# Shaping a helical minibinder against ribosomal protein bL21

The target was large ribosomal subunit protein bL21 from Alphaproteobacteria: MFAVVRTGGKQYRVATDDRIVVEKIDGEEGSIVTLESLMQAEGETLSAGGTVTAEIVEQAKGDKIIIFKKKRRHNYRRKNGHRQQLTVLRITSIA

The starting design was a 93-residue minibinder: DDELLNLIVEIAEGERRRSIRSMERVIELWRERGYGRTAELLRRMARAAIRGESERRIRELQREVIREGLSEDMLFYAQMFAIAAMVFIARHP

The site lay mostly on the target's strands. Binder helix 1 faced target V4, R6, Q11, Y12, L38 and M39. Helix 5 ran from target F2 and R13 across M39 to L46 and A48, while helix 4 reached the target loop at E44.

All structures and binding outcomes here were computed from models of the complex, not measured. Each trial made substitutions in the working design, meaning the best binder so far.

## Helix 5 and its neighbors

Trial 1 combined R59K, D73E and I83F. Binder R59 had grazed target L46, D73 had formed a salt bridge with target R13, and I83 had rested against target M39, L46, S47 and A48. When these substitutions were applied, contact with the target was predicted to weaken. F83 kept the same partners, but the salt bridge disappeared, as did the contacts of binder positions 8, 59 and 86. The longer acid may have been misaligned, or the ring may have displaced its neighbors.

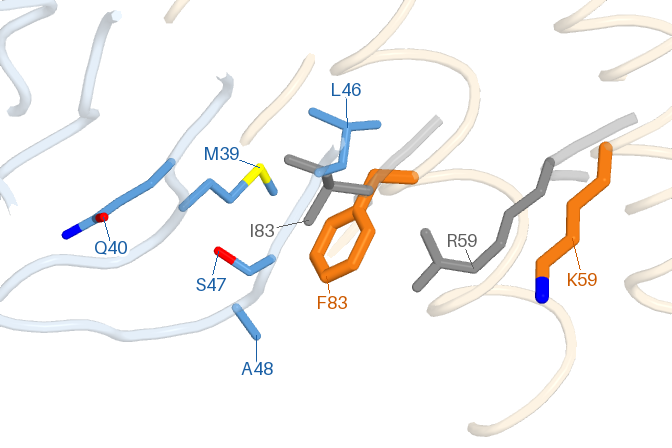
I83F and R59K near target M39, L46 and A48, with old side chains gray, new ones orange and target residues blue. Here and below, any dashes link polar atoms that lie close in one sampled model; the text counts only contacts that most of the models share.

Trial 2 made E13T, I66K and M80L. Binder E13 had paired with target R6, I66 had met target E44, and M80 had covered target V4 and M39. For this variant, predicted affinity declined sharply. No reliable bound arrangement emerged, so the lost charge pair and the branched leucine were only possible causes.

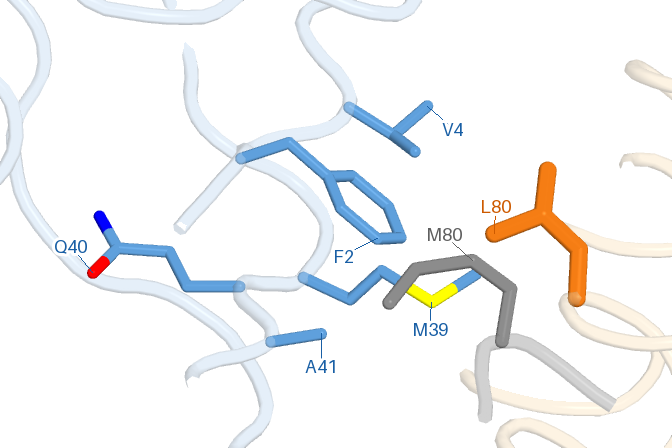
M80L beside target F2, V4 and M39.

## The surface around target V4 and Q11

Trial 3 paired V9S with F76Y. Binder V9 had contacted target Q11 and L38, and F76 had lain against target F2 and R13. Following these substitutions, the modelled complex showed severely impaired binding, and the binder's position became uncertain. Both changes added hydroxyl groups, which may have been costly to bury.

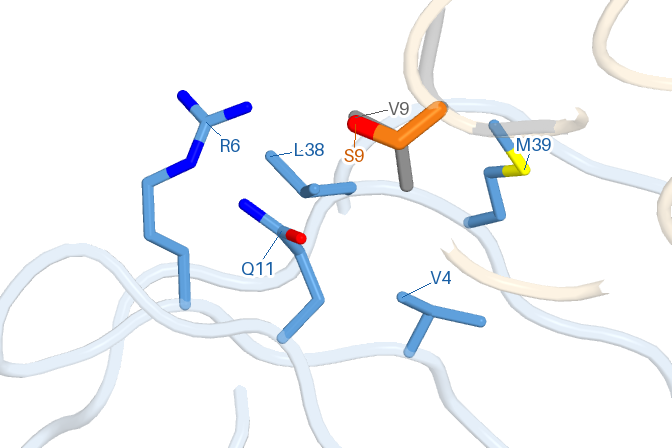
V9S, overlaid on the earlier design's pose, near target Q11 and L38.

Trial 4 made V9Y alone, at the same contact with target Q11 and L38. With this substitution, binding was expected to weaken greatly. The complex could not be modelled with confidence, perhaps because tyrosine was too large for the space valine had filled.

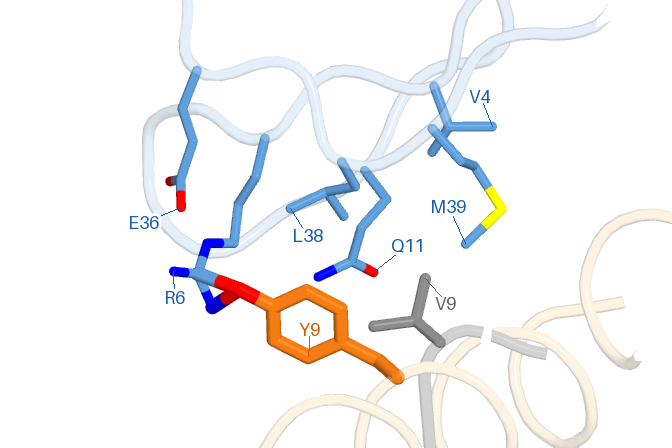
V9Y among target R6, Q11 and L38.

Trial 5 introduced M80Y where methionine had covered target V4 and M39. The variant's computed affinity fell steeply, and no dependable pose was found. A flexible methionine could plausibly follow this surface where a rigid ring could not.

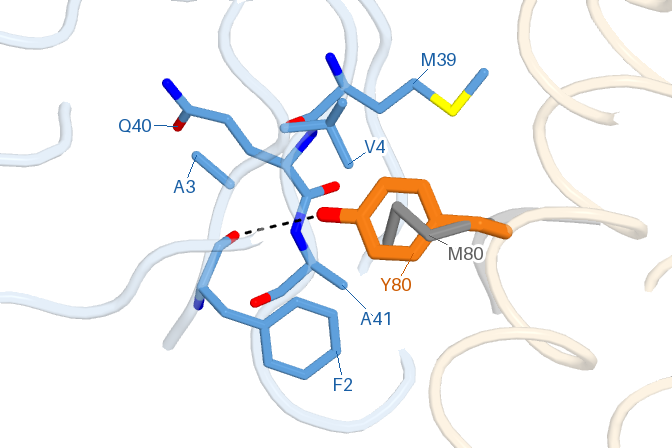
M80Y beside target F2, V4, M39 and A41.

Trial 6 combined V9A, at the contact with target Q11 and L38, and D73M, at the salt bridge to target R13. The modelled complex showed much poorer binding and no settled geometry. Reduced packing, the missing charge or both could have been responsible.

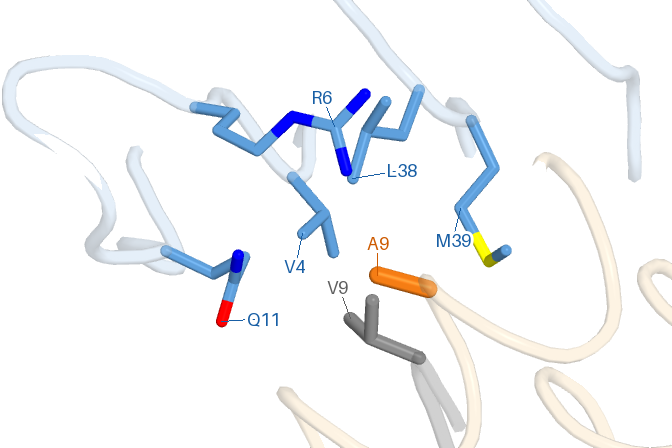
V9A near target V4, Q11 and L38.

Trial 7 changed those same positions with V9F and D73E, adding A12V where alanine had brushed target M39. Contact with the target was predicted to weaken drastically, leaving the pose unresolved. Crowding at position 9 would have been consistent with trial 4, although the three effects could not be separated.

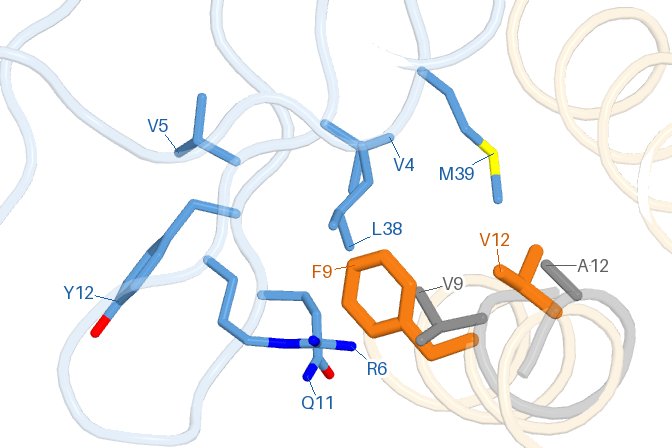
V9F and A12V, overlaid on the earlier design's pose, near target Q11, L38 and M39.

## The target segment from L38 to A48

Trial 8 paired A12Y with E15P. Binder A12 had scarcely reached target M39, and E15, in a loop, had made no lasting contact. For this variant, predicted affinity improved, and it became the working design. Binder Y12 lay against target L38 and M39 and hydrogen-bonded to the L38 backbone. These contacts offered a likely explanation, but P15, though it did not engage the target, might have helped by stiffening its loop.

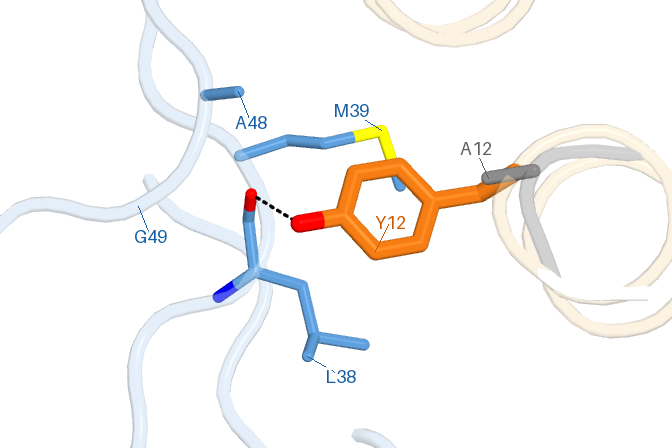
A12Y beside target L38, M39 and A48.

Trial 9 made L5W, R59M and I83W. Binder L5 had contacted target V4, Q11 and Y12, R59 had skimmed target L46, and I83 had spanned target M39 and L46 through A48. Following these changes, modelled binding was severely impaired. The binder could not be placed reliably, possibly because one or both tryptophans overfilled the interface.

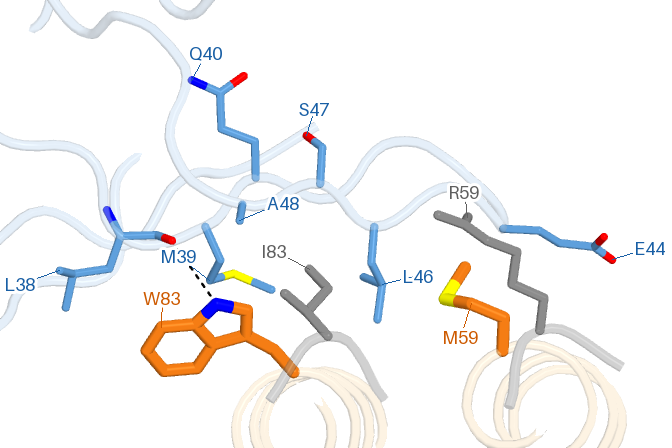
I83W and R59M near target M39, L46 and A48.

Trial 10 combined N6L and Q79V. Binder N6 had lightly touched target Q11, while Q79 had contacted target A41 and L46 and hydrogen-bonded to the backbone of target G43. With both applied, binding was expected to weaken greatly, and no credible pose remained. Valine's side chain could not supply that hydrogen bond, which may have contributed.

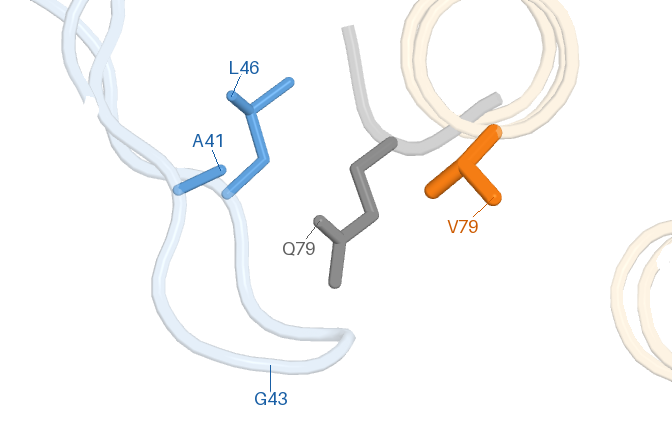
Q79V beside target A41, G43 and L46.

Trial 11 introduced I8T, Y12V and I66R. Binder I8 had touched target M39, Y12 had engaged target L38 and M39, and I66 had met target E44. Computed affinity declined sharply. T8 and V12 still reached target M39, and R66 gained a hydrogen bond to the target G43 backbone. Position 12, however, lost both its packing and its hydrogen bond with target L38, a plausible source of the decline.

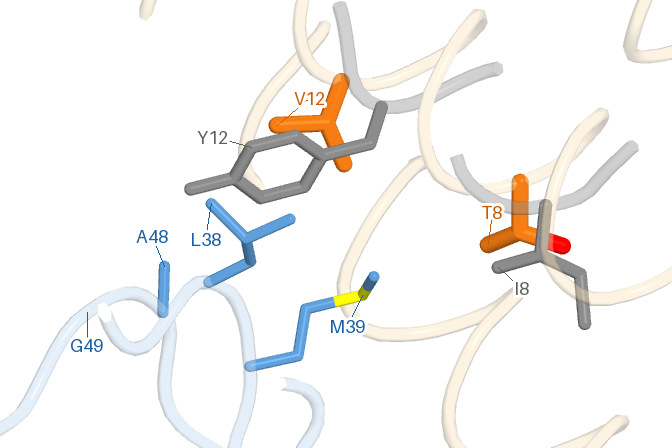
Y12V and I8T near target L38 and M39.

## Helices 1 and 4

Trial 12 made L5F alone, where leucine had contacted target V4, Q11 and Y12. Following this substitution, the modelled complex showed improved binding, and F5 entered the working design. The ring kept the same partners and probably filled the space better. Elsewhere, binder R59 gained a hydrogen bond to the target L46 backbone and Q79 reached target F2, while binder I8, V9 and E72 lost contact with target M39, L38 and F2, respectively. The binder seemed to have shifted a little.

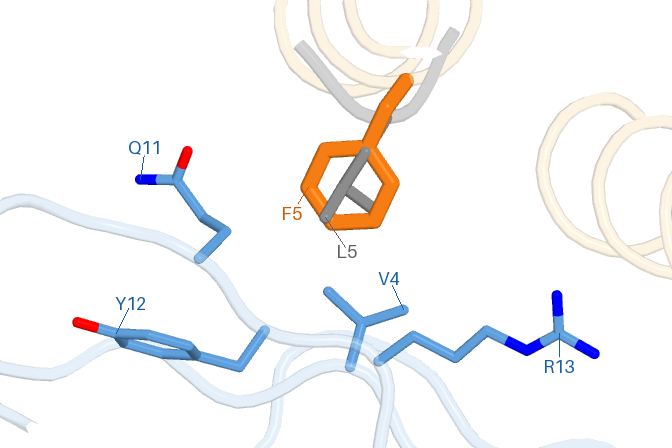
L5F among target V4, Q11, Y12 and R13.

Trial 13 combined R17E, Q62M and P93Q. Of the old residues, only Q62 had made a steady contact, with target L46. When these substitutions were applied, binding was predicted to strengthen, and all three were carried forward. M62 retained the contact, while E17 and Q93 made none consistently. Methionine may have suited a leucine partner better than glutamine had, but the contacts alone did not explain the gain.

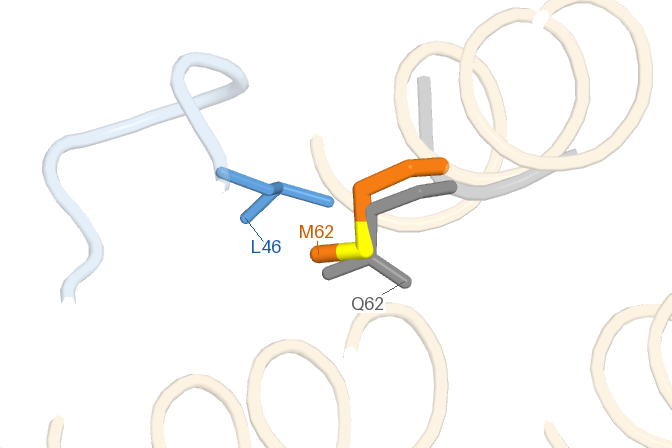
Q62M beside target L46.

Trial 14 made F5I, Y12W and M80V. Binder F5 had contacted target V4, Q11 and Y12, binder Y12 had engaged target L38 and M39, and M80 had covered target V4 and M39. This variant's predicted affinity fell steeply. I5 merely grazed target Q11, V80 lost target V4, and binder M62 left target L46. W12 added target A48 but lacked the backbone hydrogen bond. Uncovering target V4 and losing that bond were both plausible costs.

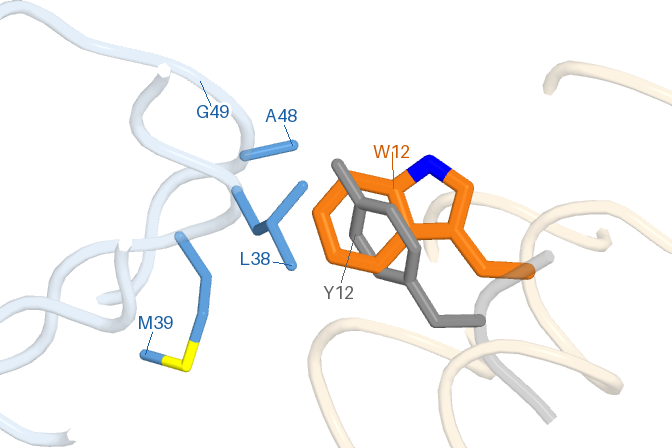
Y12W near target L38, M39 and A48.

## Helix 5 beside target L46

Trial 15 paired Q79R with A82L. Binder Q79 had engaged target A41, G43 and L46, and A82 had only brushed target L46. Afterward, the modelled complex showed far poorer binding, with no trustworthy pose. The larger side chains may have crowded this surface, or arginine may have failed to reproduce glutamine's hydrogen bond.

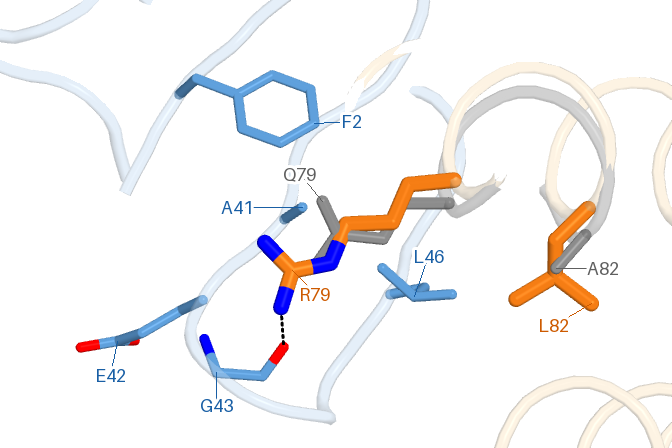
Q79R and A82L near target A41, G43 and L46.

Trial 16 combined F76S and I83Y. Binder F76 had covered target F2, V4 and R13, and I83 had spanned target M39 and L46 through A48. With these substitutions, contact was expected to weaken. S76 lost target V4 but hydrogen-bonded to target R13, and Y83 bonded to the target A48 backbone. Binder F5, Y77 and M80 also gained contacts. However, binder Y12 lost its hydrogen bond and its packing with target M39, and M62 left target L46, suggesting that the new interactions displaced more useful ones.

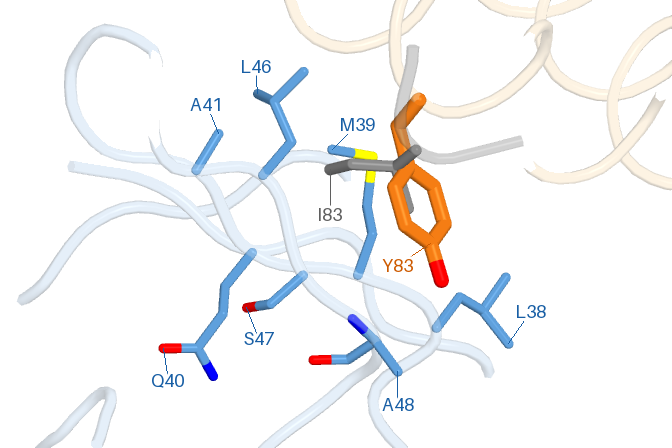
I83Y beside target M39, L46, S47 and A48.

Trial 17 made E13D, M62L and I83Y. Binder E13 had paired with target R6, M62 had touched target L46, and I83 had occupied the patch just described. Computed affinity declined greatly. D13 kept the salt bridge, L62 added target E44, and Y83 again bonded to the target A48 backbone. Binder Y12 suffered the same losses as in trial 16, and R59 lost its hydrogen bond. The repetition suggested that Y83 disturbed binder Y12, although I83Y was never tested alone.

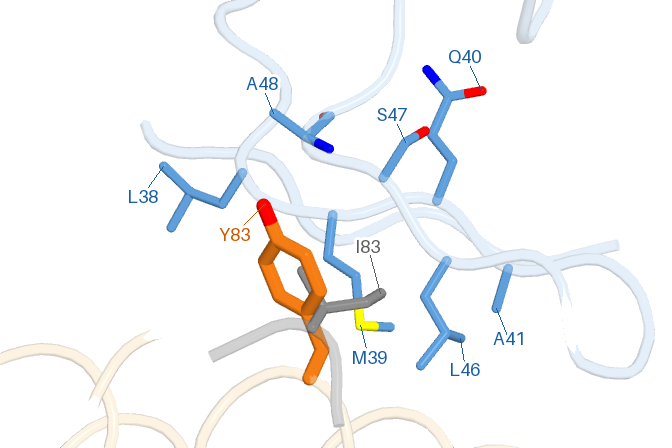
I83Y near target L38, M39, L46 and A48.

## The whole interface

The best design carried L5F, A12Y, E15P, R17E, Q62M and P93Q. Its interface was modelled with confidence, and its predicted binding was far better than that of the starting design.

Its sequence was: DDELFNLIVEIYEGPRERSIRSMERVIELWRERGYGRTAELLRRMARAAIRGESERRIRELMREVIREGLSEDMLFYAQMFAIAAMVFIARHQ

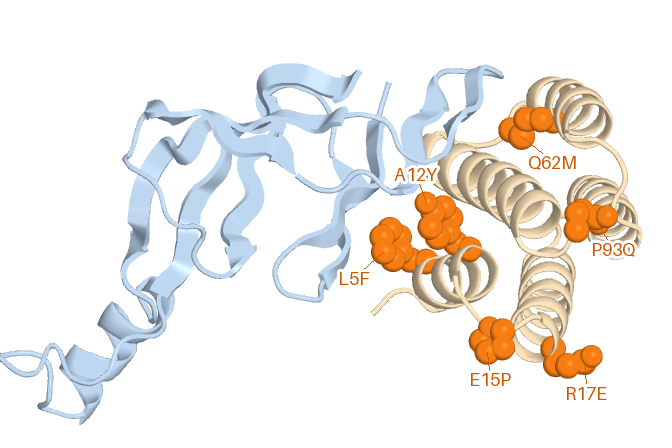
The final complex, with the target pale blue, the binder pale orange and the substituted side chains as orange spheres.

On helix 1, the predictions favored phenylalanine at position 5, over target V4, Q11 and Y12, and a compact valine at 9. At position 12 they favored tyrosine, which could both cover target M39 and bond to the target L38 backbone. On helices 4 and 5, the preferred nonpolar surface comprised binder M62, F76, a flexible M80 and an aliphatic I83. Polar contacts surrounded it: binder E13, D73 and R63 paired with target R6, R13 and E44, while binder Q79 and R59 bonded to the target backbone.

The clearest choices to avoid were tyrosine at binder position 9 or 80, each tested alone. Combined substitutions also argued, less directly, against aromatic rings at 83, smaller residues at 9 or 76, and replacing Q79. Overall, the predictions favored added bulk only where there appeared to be room for it, and a new hydrogen bond did not ensure better modelled binding when established contacts were lost.